Biochemist: The target is an Immunity 53 family protein from Fibrella: MNELQSTLQWISDWFKVNCDGDWEHENQIMIQTISNPGWLLTVDLSDTTLENIEREETFDNSETDWYFYTISEKKFTGSGDLSKLPSLLYAFQENALLSQE

The starting nanobody, numbered sequentially, is: QVQLQESGGGLVQAGGSLRLSCAASEHIDGILLLGWFRQAPGKEREFVAAISLNIPSTYYADSVKGRFTISRDNAKRTQYLQMSSLKPEDTAVYYCAAIGPTVSFTSPESVDYWGQGTQVTVSS

Here is the predicted structure of the unmutated complex.
Amino acid sequence: MNELQSTLQWISDWFKVNCDGDWEHENQIMIQTISNPGWLLTVDLSDTTLENIEREETFDNSETDWYFYTISEKKFTGSGDLSKLPSLLYAFQENALLSQE
Amino acid sequence: QVQLQESGGGLVQAGGSLRLSCAASEHIDGILLLGWFRQAPGKEREFVAAISLNIPSTYYADSVKGRFTISRDNAKRTQYLQMSSLKPEDTAVYYCAAIGPTVSFTSPESVDYWGQGTQVTVSS
Repeated sequence: MNELQSTLQWISDWFKVNCDGDWEHENQIMIQTISNPGWLLTVDLSDTTLENIEREETFDNSETDWYFYTISEKKFTGSGDLSKLPSLLYAFQENALLSQE
Repeated sequence: QVQLQESGGGLVQAGGSLRLSCAASEHIDGILLLGWFRQAPGKEREFVAAISLNIPSTYYADSVKGRFTISRDNAKRTQYLQMSSLKPEDTAVYYCAAIGPTVSFTSPESVDYWGQGTQVTVSS
């Protein structure tokens, strides 16, 4: 059992559920490095059940131990130090599973 | 066999405090959060609070925000629910929960393992 592997499978399934032949051409999940150095994760949320979420969290312990994400304007945007890509993926999954109640 | 064991319930006057504990008998694979649900007589189990195993995030039902605090001690495989400013409507059986990622985690269907429950009674 691998927690990260399970989260990646969940994200894949979430993306698949939103595919309708058109949506996936205009909406992406993007992972890239940034110059801090660090990771940036973005997820387009338009026309998904998550599009109206407004939330942000910040964790900033040091230059090598930090992440931050915002969900607003139909987009998840998170960044973190080089060790935080799993944390950003977990944050996205948890917010998606929280769903606006 | 995974077992979740709650403790700390009891009778308390309105405005009082209680601290619930839940210990797991062993490590649990495939769990996203640890949490608490409660069930008042004649009602369905409802979400109270959860704490992530993977990131430093906590989640609360609106009815308990500001009054309850969830925490955990990974070394002891134990989670805690600090309840303050208790009201008679908090009276319920409180269930410890190990929560998987299959549905909304505020739904009882997301819970892979339940504790046996501990009674909290808040008198007026």

Structural biologist: All structures and outcomes here are a model's predictions, plausible but untested by experiment.

Biochemist: Where does S104R, in the binder's CDR3, land relative to the starting design?

Structural biologist: Below it in predicted binding. Serine hydrogen-bonds to the backbone of target L97, a spot that may not suit a long side chain. With arginine, the binder has no reliable placement.

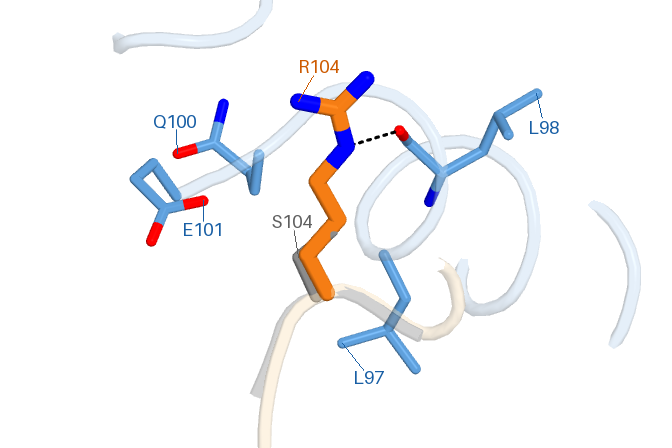
S104R near target L97, L98, Q100 and E101, with the old side chain gray, the new one orange and target residues blue. Dashes in these pictures mark polar contacts in a single prediction; the discussion ignores those that don't recur across predictions.

Biochemist: Tell me what F105D, next door, does to predicted affinity.

Structural biologist: Raises it greatly, making this the best design so far. Phenylalanine touches target L97 and L98, with a backbone hydrogen bond to L97. Aspartate makes no lasting contact, but the binder shifts: its L33 meets target E94 and L98, and its framework F47 reaches L98. The gain probably comes from that new seating.

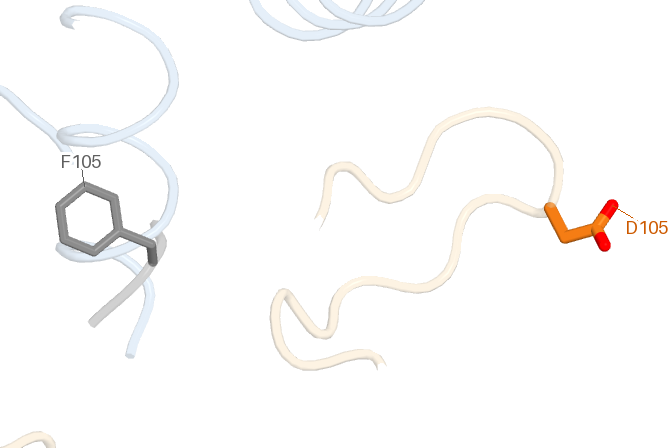
F105D, with the old binder laid onto the new pose.

Biochemist: With D105 kept, is P56G in CDR2 stronger or weaker?

Structural biologist: Weaker, the model predicts. Proline rests against target F59 and Y67. Glycine loses both contacts and may loosen the loop, since binder S57 also loses its hydrogen bond to Y67.

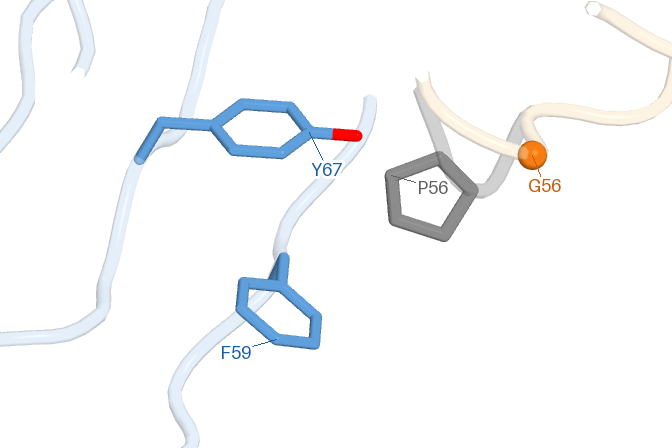
P56G beside target F59 and Y67.

Biochemist: How should G100N, in CDR3, rank against the best design so far?

Structural biologist: About level in predicted binding, so it is not kept. Glycine only grazes target L97, and asparagine finds no steady partner.

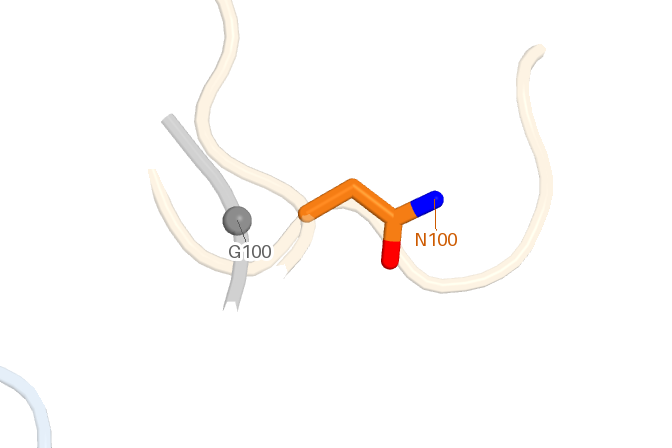
G100N, with no target residue close enough to draw.

Biochemist: How would you characterise L33P, in CDR1?

Structural biologist: Very unfavourable for predicted binding. Leucine lies against target E94 and L98, whereas the proline mutant cannot be placed with confidence. Proline probably removes that nonpolar cover and distorts the backbone.

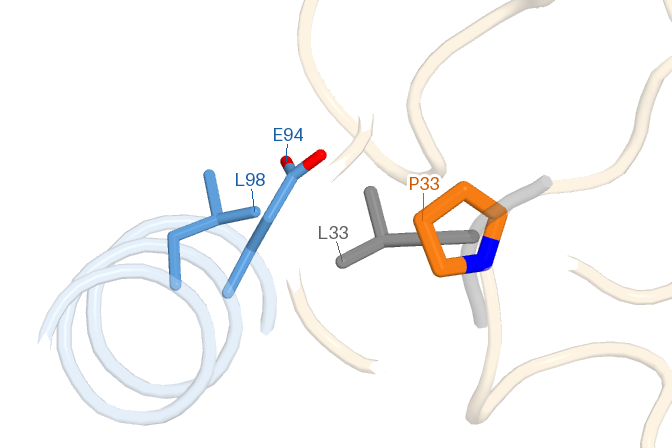
L33P beside target E94 and L98.

Biochemist: Where does S57P, in CDR2, land?

Structural biologist: Far below the best design so far in the predictions. Serine hydrogen-bonds to target E57 and Y67. Proline has no donor to offer, which may be why no convincing complex emerges.

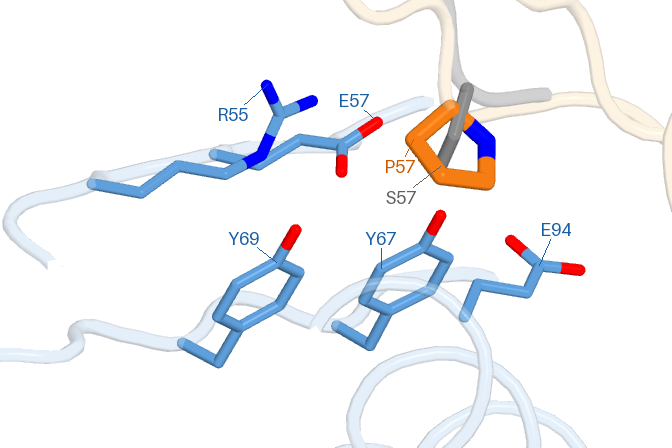
S57P laid onto the earlier pose, near target R55, E57, Y67, Y69 and E94.

Biochemist: What does Y59Q, also in CDR2, do to affinity?

Structural biologist: Lowers it sharply, by prediction. Tyrosine touches target R55, E94 and L98 and hydrogen-bonds to E94. The glutamine mutant's position is uncertain; it presumably misses the ring's broad surface and reach.

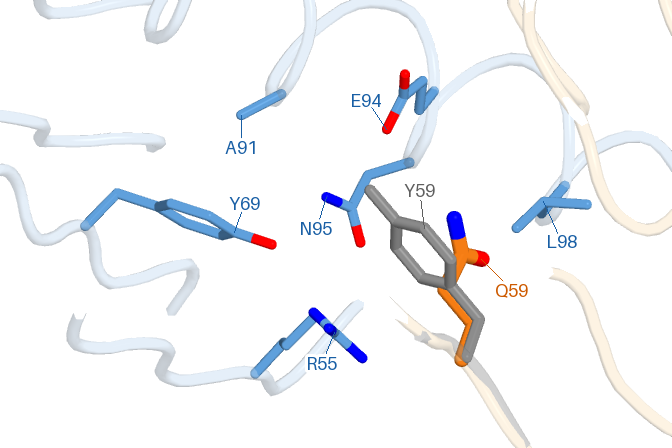
Y59Q laid onto the earlier pose, near target R55, E94, N95 and L98.

Biochemist: Stronger or weaker for T102R, in CDR3?

Structural biologist: Stronger in the model, and it becomes the best design so far. Threonine brushes target W10, and arginine has no stable contact, so the site itself doesn't explain the gain. Elsewhere, binder L32 and N54 reach target E3, and binder P108 meets W10.

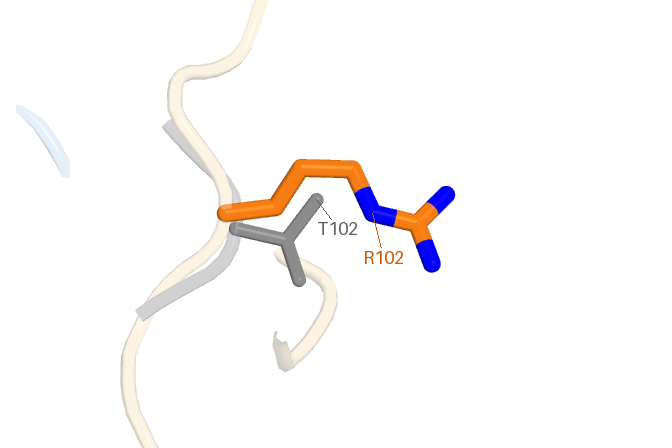
T102R, with no target residue close enough to draw.

Biochemist: How should N54R+S107F rank against that?

Structural biologist: Higher in predicted binding, so both carry forward. In CDR2, asparagine hydrogen-bonds to target E3 and touches Y90. Arginine keeps Y90, forms salt bridges with E3 and E94, and hydrogen-bonds to T7 and Q93, a natural fit for a long cation between two acids. In CDR3, serine skims target V17, while phenylalanine lies against S6 and W10. Binder R102 also now pairs with target E101. This mutant alone cannot divide the credit.

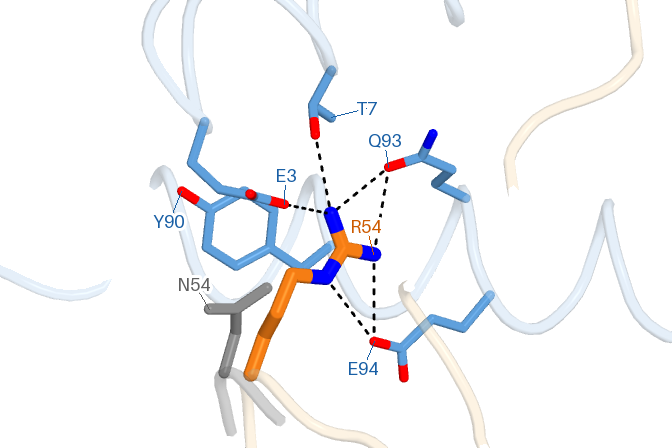
N54R among target E3, T7, Y90, Q93 and E94.

Biochemist: What is the effect of P101A+F107S, both in CDR3?

Structural biologist: Neutral for predicted binding, so neither stays. Proline is at the fringe of target W10, Q93 and L97, and alanine sits more firmly against W10 and L97. Restoring serine gives up the ring's contacts with target S6 and W10. Either the changes offset each other or F107 matters little.

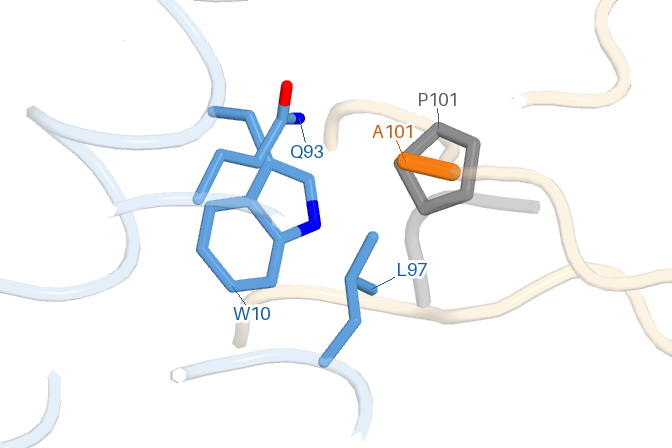
P101A beside target W10, Q93 and L97.

Biochemist: Where does S52Y, in CDR2, land?

Structural biologist: Far lower in predicted binding. Serine hydrogen-bonds to target E94, and with tyrosine the model finds no trustworthy pose. The ring is probably too large to fit against that helix.

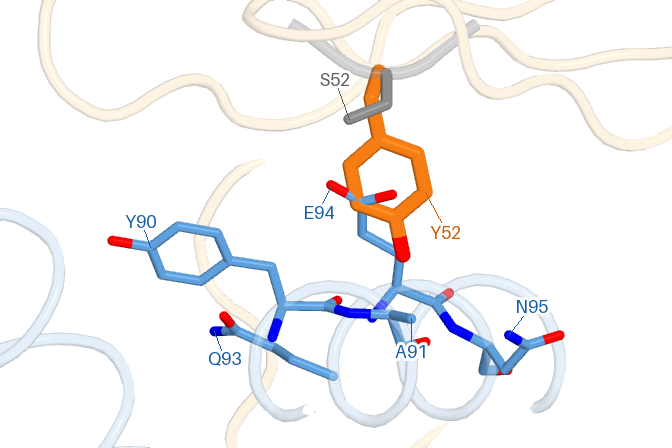
S52Y laid onto the earlier pose, near target Y90, A91, Q93, E94 and N95.

Biochemist: What does G100W+D112V, in CDR3, do to affinity?

Structural biologist: Lowers it, in the model. Tryptophan, like glycine, only grazes target L97. Valine removes a negative charge near target E101, but binder R102 loses its salt bridge there, and binder V103 leaves target W10 and D13. The loop seems disturbed, though either substitution could be responsible.

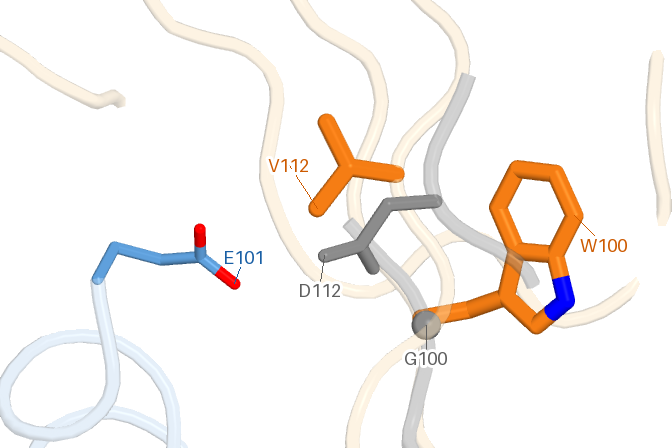
G100W+D112V, with target E101.

Biochemist: Is S57R stronger or weaker?

Structural biologist: Much weaker, as computed. Serine hydrogen-bonds to target E57; arginine makes a salt bridge there and a hydrogen bond to Y67, which looks attractive. But binder T58 and Y59 both lose their hold on target R55. Together with the proline mutant, this suggests the position needs a small polar residue.

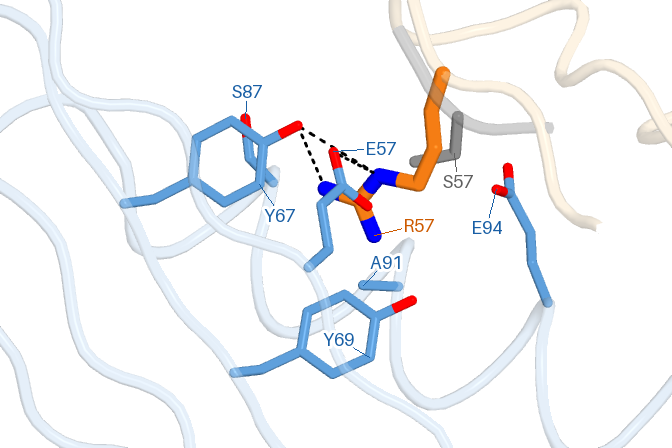
S57R near target E57, Y67 and Y69.

Biochemist: How should T106K, in CDR3, be ranked?

Structural biologist: Level with the best design so far in predicted binding, and not adopted. Threonine touches target Q9 and hydrogen-bonds to D13. Lysine holds neither, so those contacts appear dispensable.

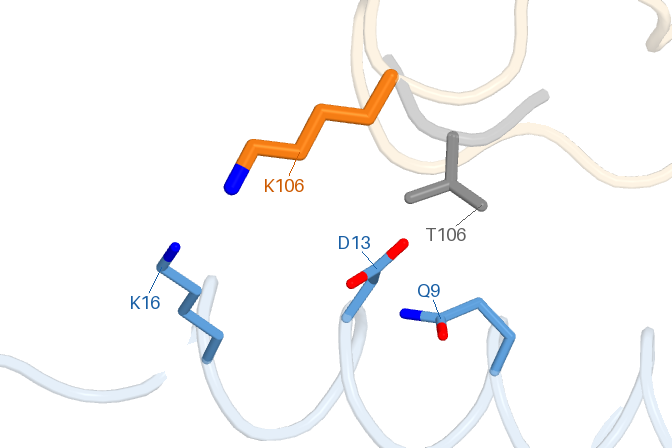
T106K near target Q9, D13 and K16.

Biochemist: How would you characterise R54H?

Structural biologist: Unfavourable for predicted binding. Histidine, like the original asparagine, hydrogen-bonds to target E3 and touches Y90. Shorter than arginine and mostly uncharged, it loses both salt bridges and the bonds to T7 and Q93. With F107 still present, this supports a contribution from arginine itself.

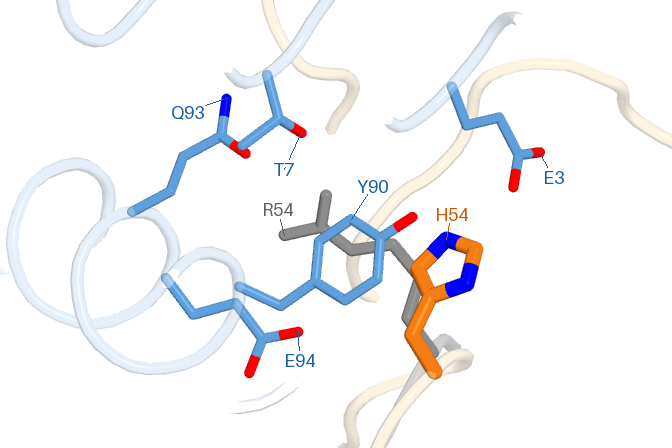
R54H among target E3, T7, Y90, Q93 and E94.

Biochemist: Where does I55P+P56W, in CDR2, land?

Structural biologist: Far below the best design so far, the model says. Isoleucine nestles among target S87, Y90, A91 and E94, whereas proline just skims the first two. At 56, tryptophan trades proline's contact with target F59 for a glancing one with Y67. Binder S57 also loses its bond to target E57. The loop's fit probably suffers, but the blame can't be split.

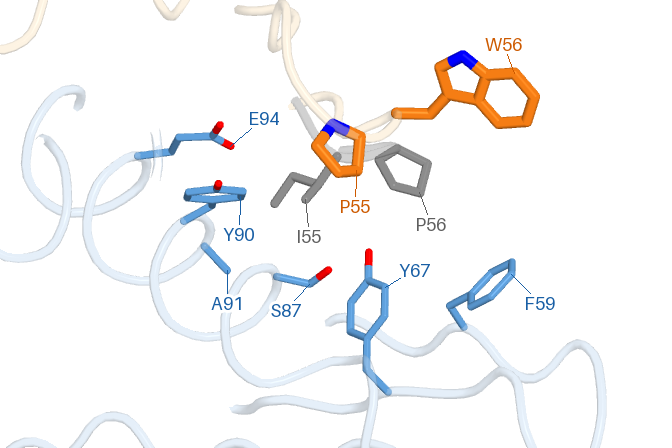
I55P+P56W near target F59, Y67, S87, Y90, A91 and E94.

Biochemist: What does Y59R do to affinity?

Structural biologist: Lowers it, by prediction. Arginine retains tyrosine's contacts with target R55 and L98, but swaps the hydrogen bond to E94 for one to N95 and puts positive charge beside R55. As with glutamine, losing the ring and its bond to E94 is a likely cost.

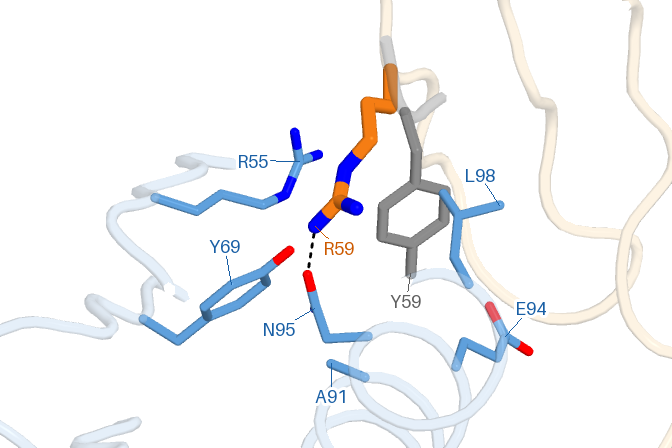
Y59R near target R55, E94, N95 and L98.

Biochemist: Which design comes out best overall?

Structural biologist: The one with N54R+T102R+F105D+S107F, which has a confidently modelled interface and is predicted to bind far better than the start: QVQLQESGGGLVQAGGSLRLSCAASEHIDGILLLGWFRQAPGKEREFVAAISLRIPSTYYADSVKGRFTISRDNAKRTQYLQMSSLKPEDTAVYYCAAIGPRVSDTFPESVDYWGQGTQVTVSS

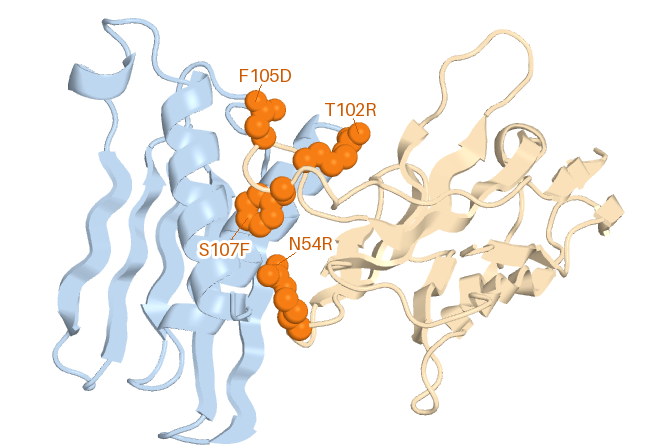
The final complex, with the target pale blue, the binder pale orange and side chains that differ from the start as orange spheres.

Biochemist: What does this target want from a binder?

Structural biologist: The predictions favor a close grip on the target helix bearing Y90, E94 and L98, mainly through CDR2. That means a small hydrogen-bonding S52 and an aromatic Y59 at target E94, a long, positive R54 between target E3 and E94, and nonpolar L33 and I55 against the helix. Binder P56 and a small, polar S57 suit the neighbouring strands.

In CDR3, they favor aspartate over phenylalanine at 105, apparently for the pose it allows, and arginine at 102, near target E101. Positions 100 and 106 each tolerate the polar substitution tried alone, and the case for F107 is uncertain. They disfavor bulk at 52 or 57, proline at 33 or 57, glycine at 56, and losing the tyrosine at 59. Even a new salt bridge can be a poor trade when neighbouring contacts are lost.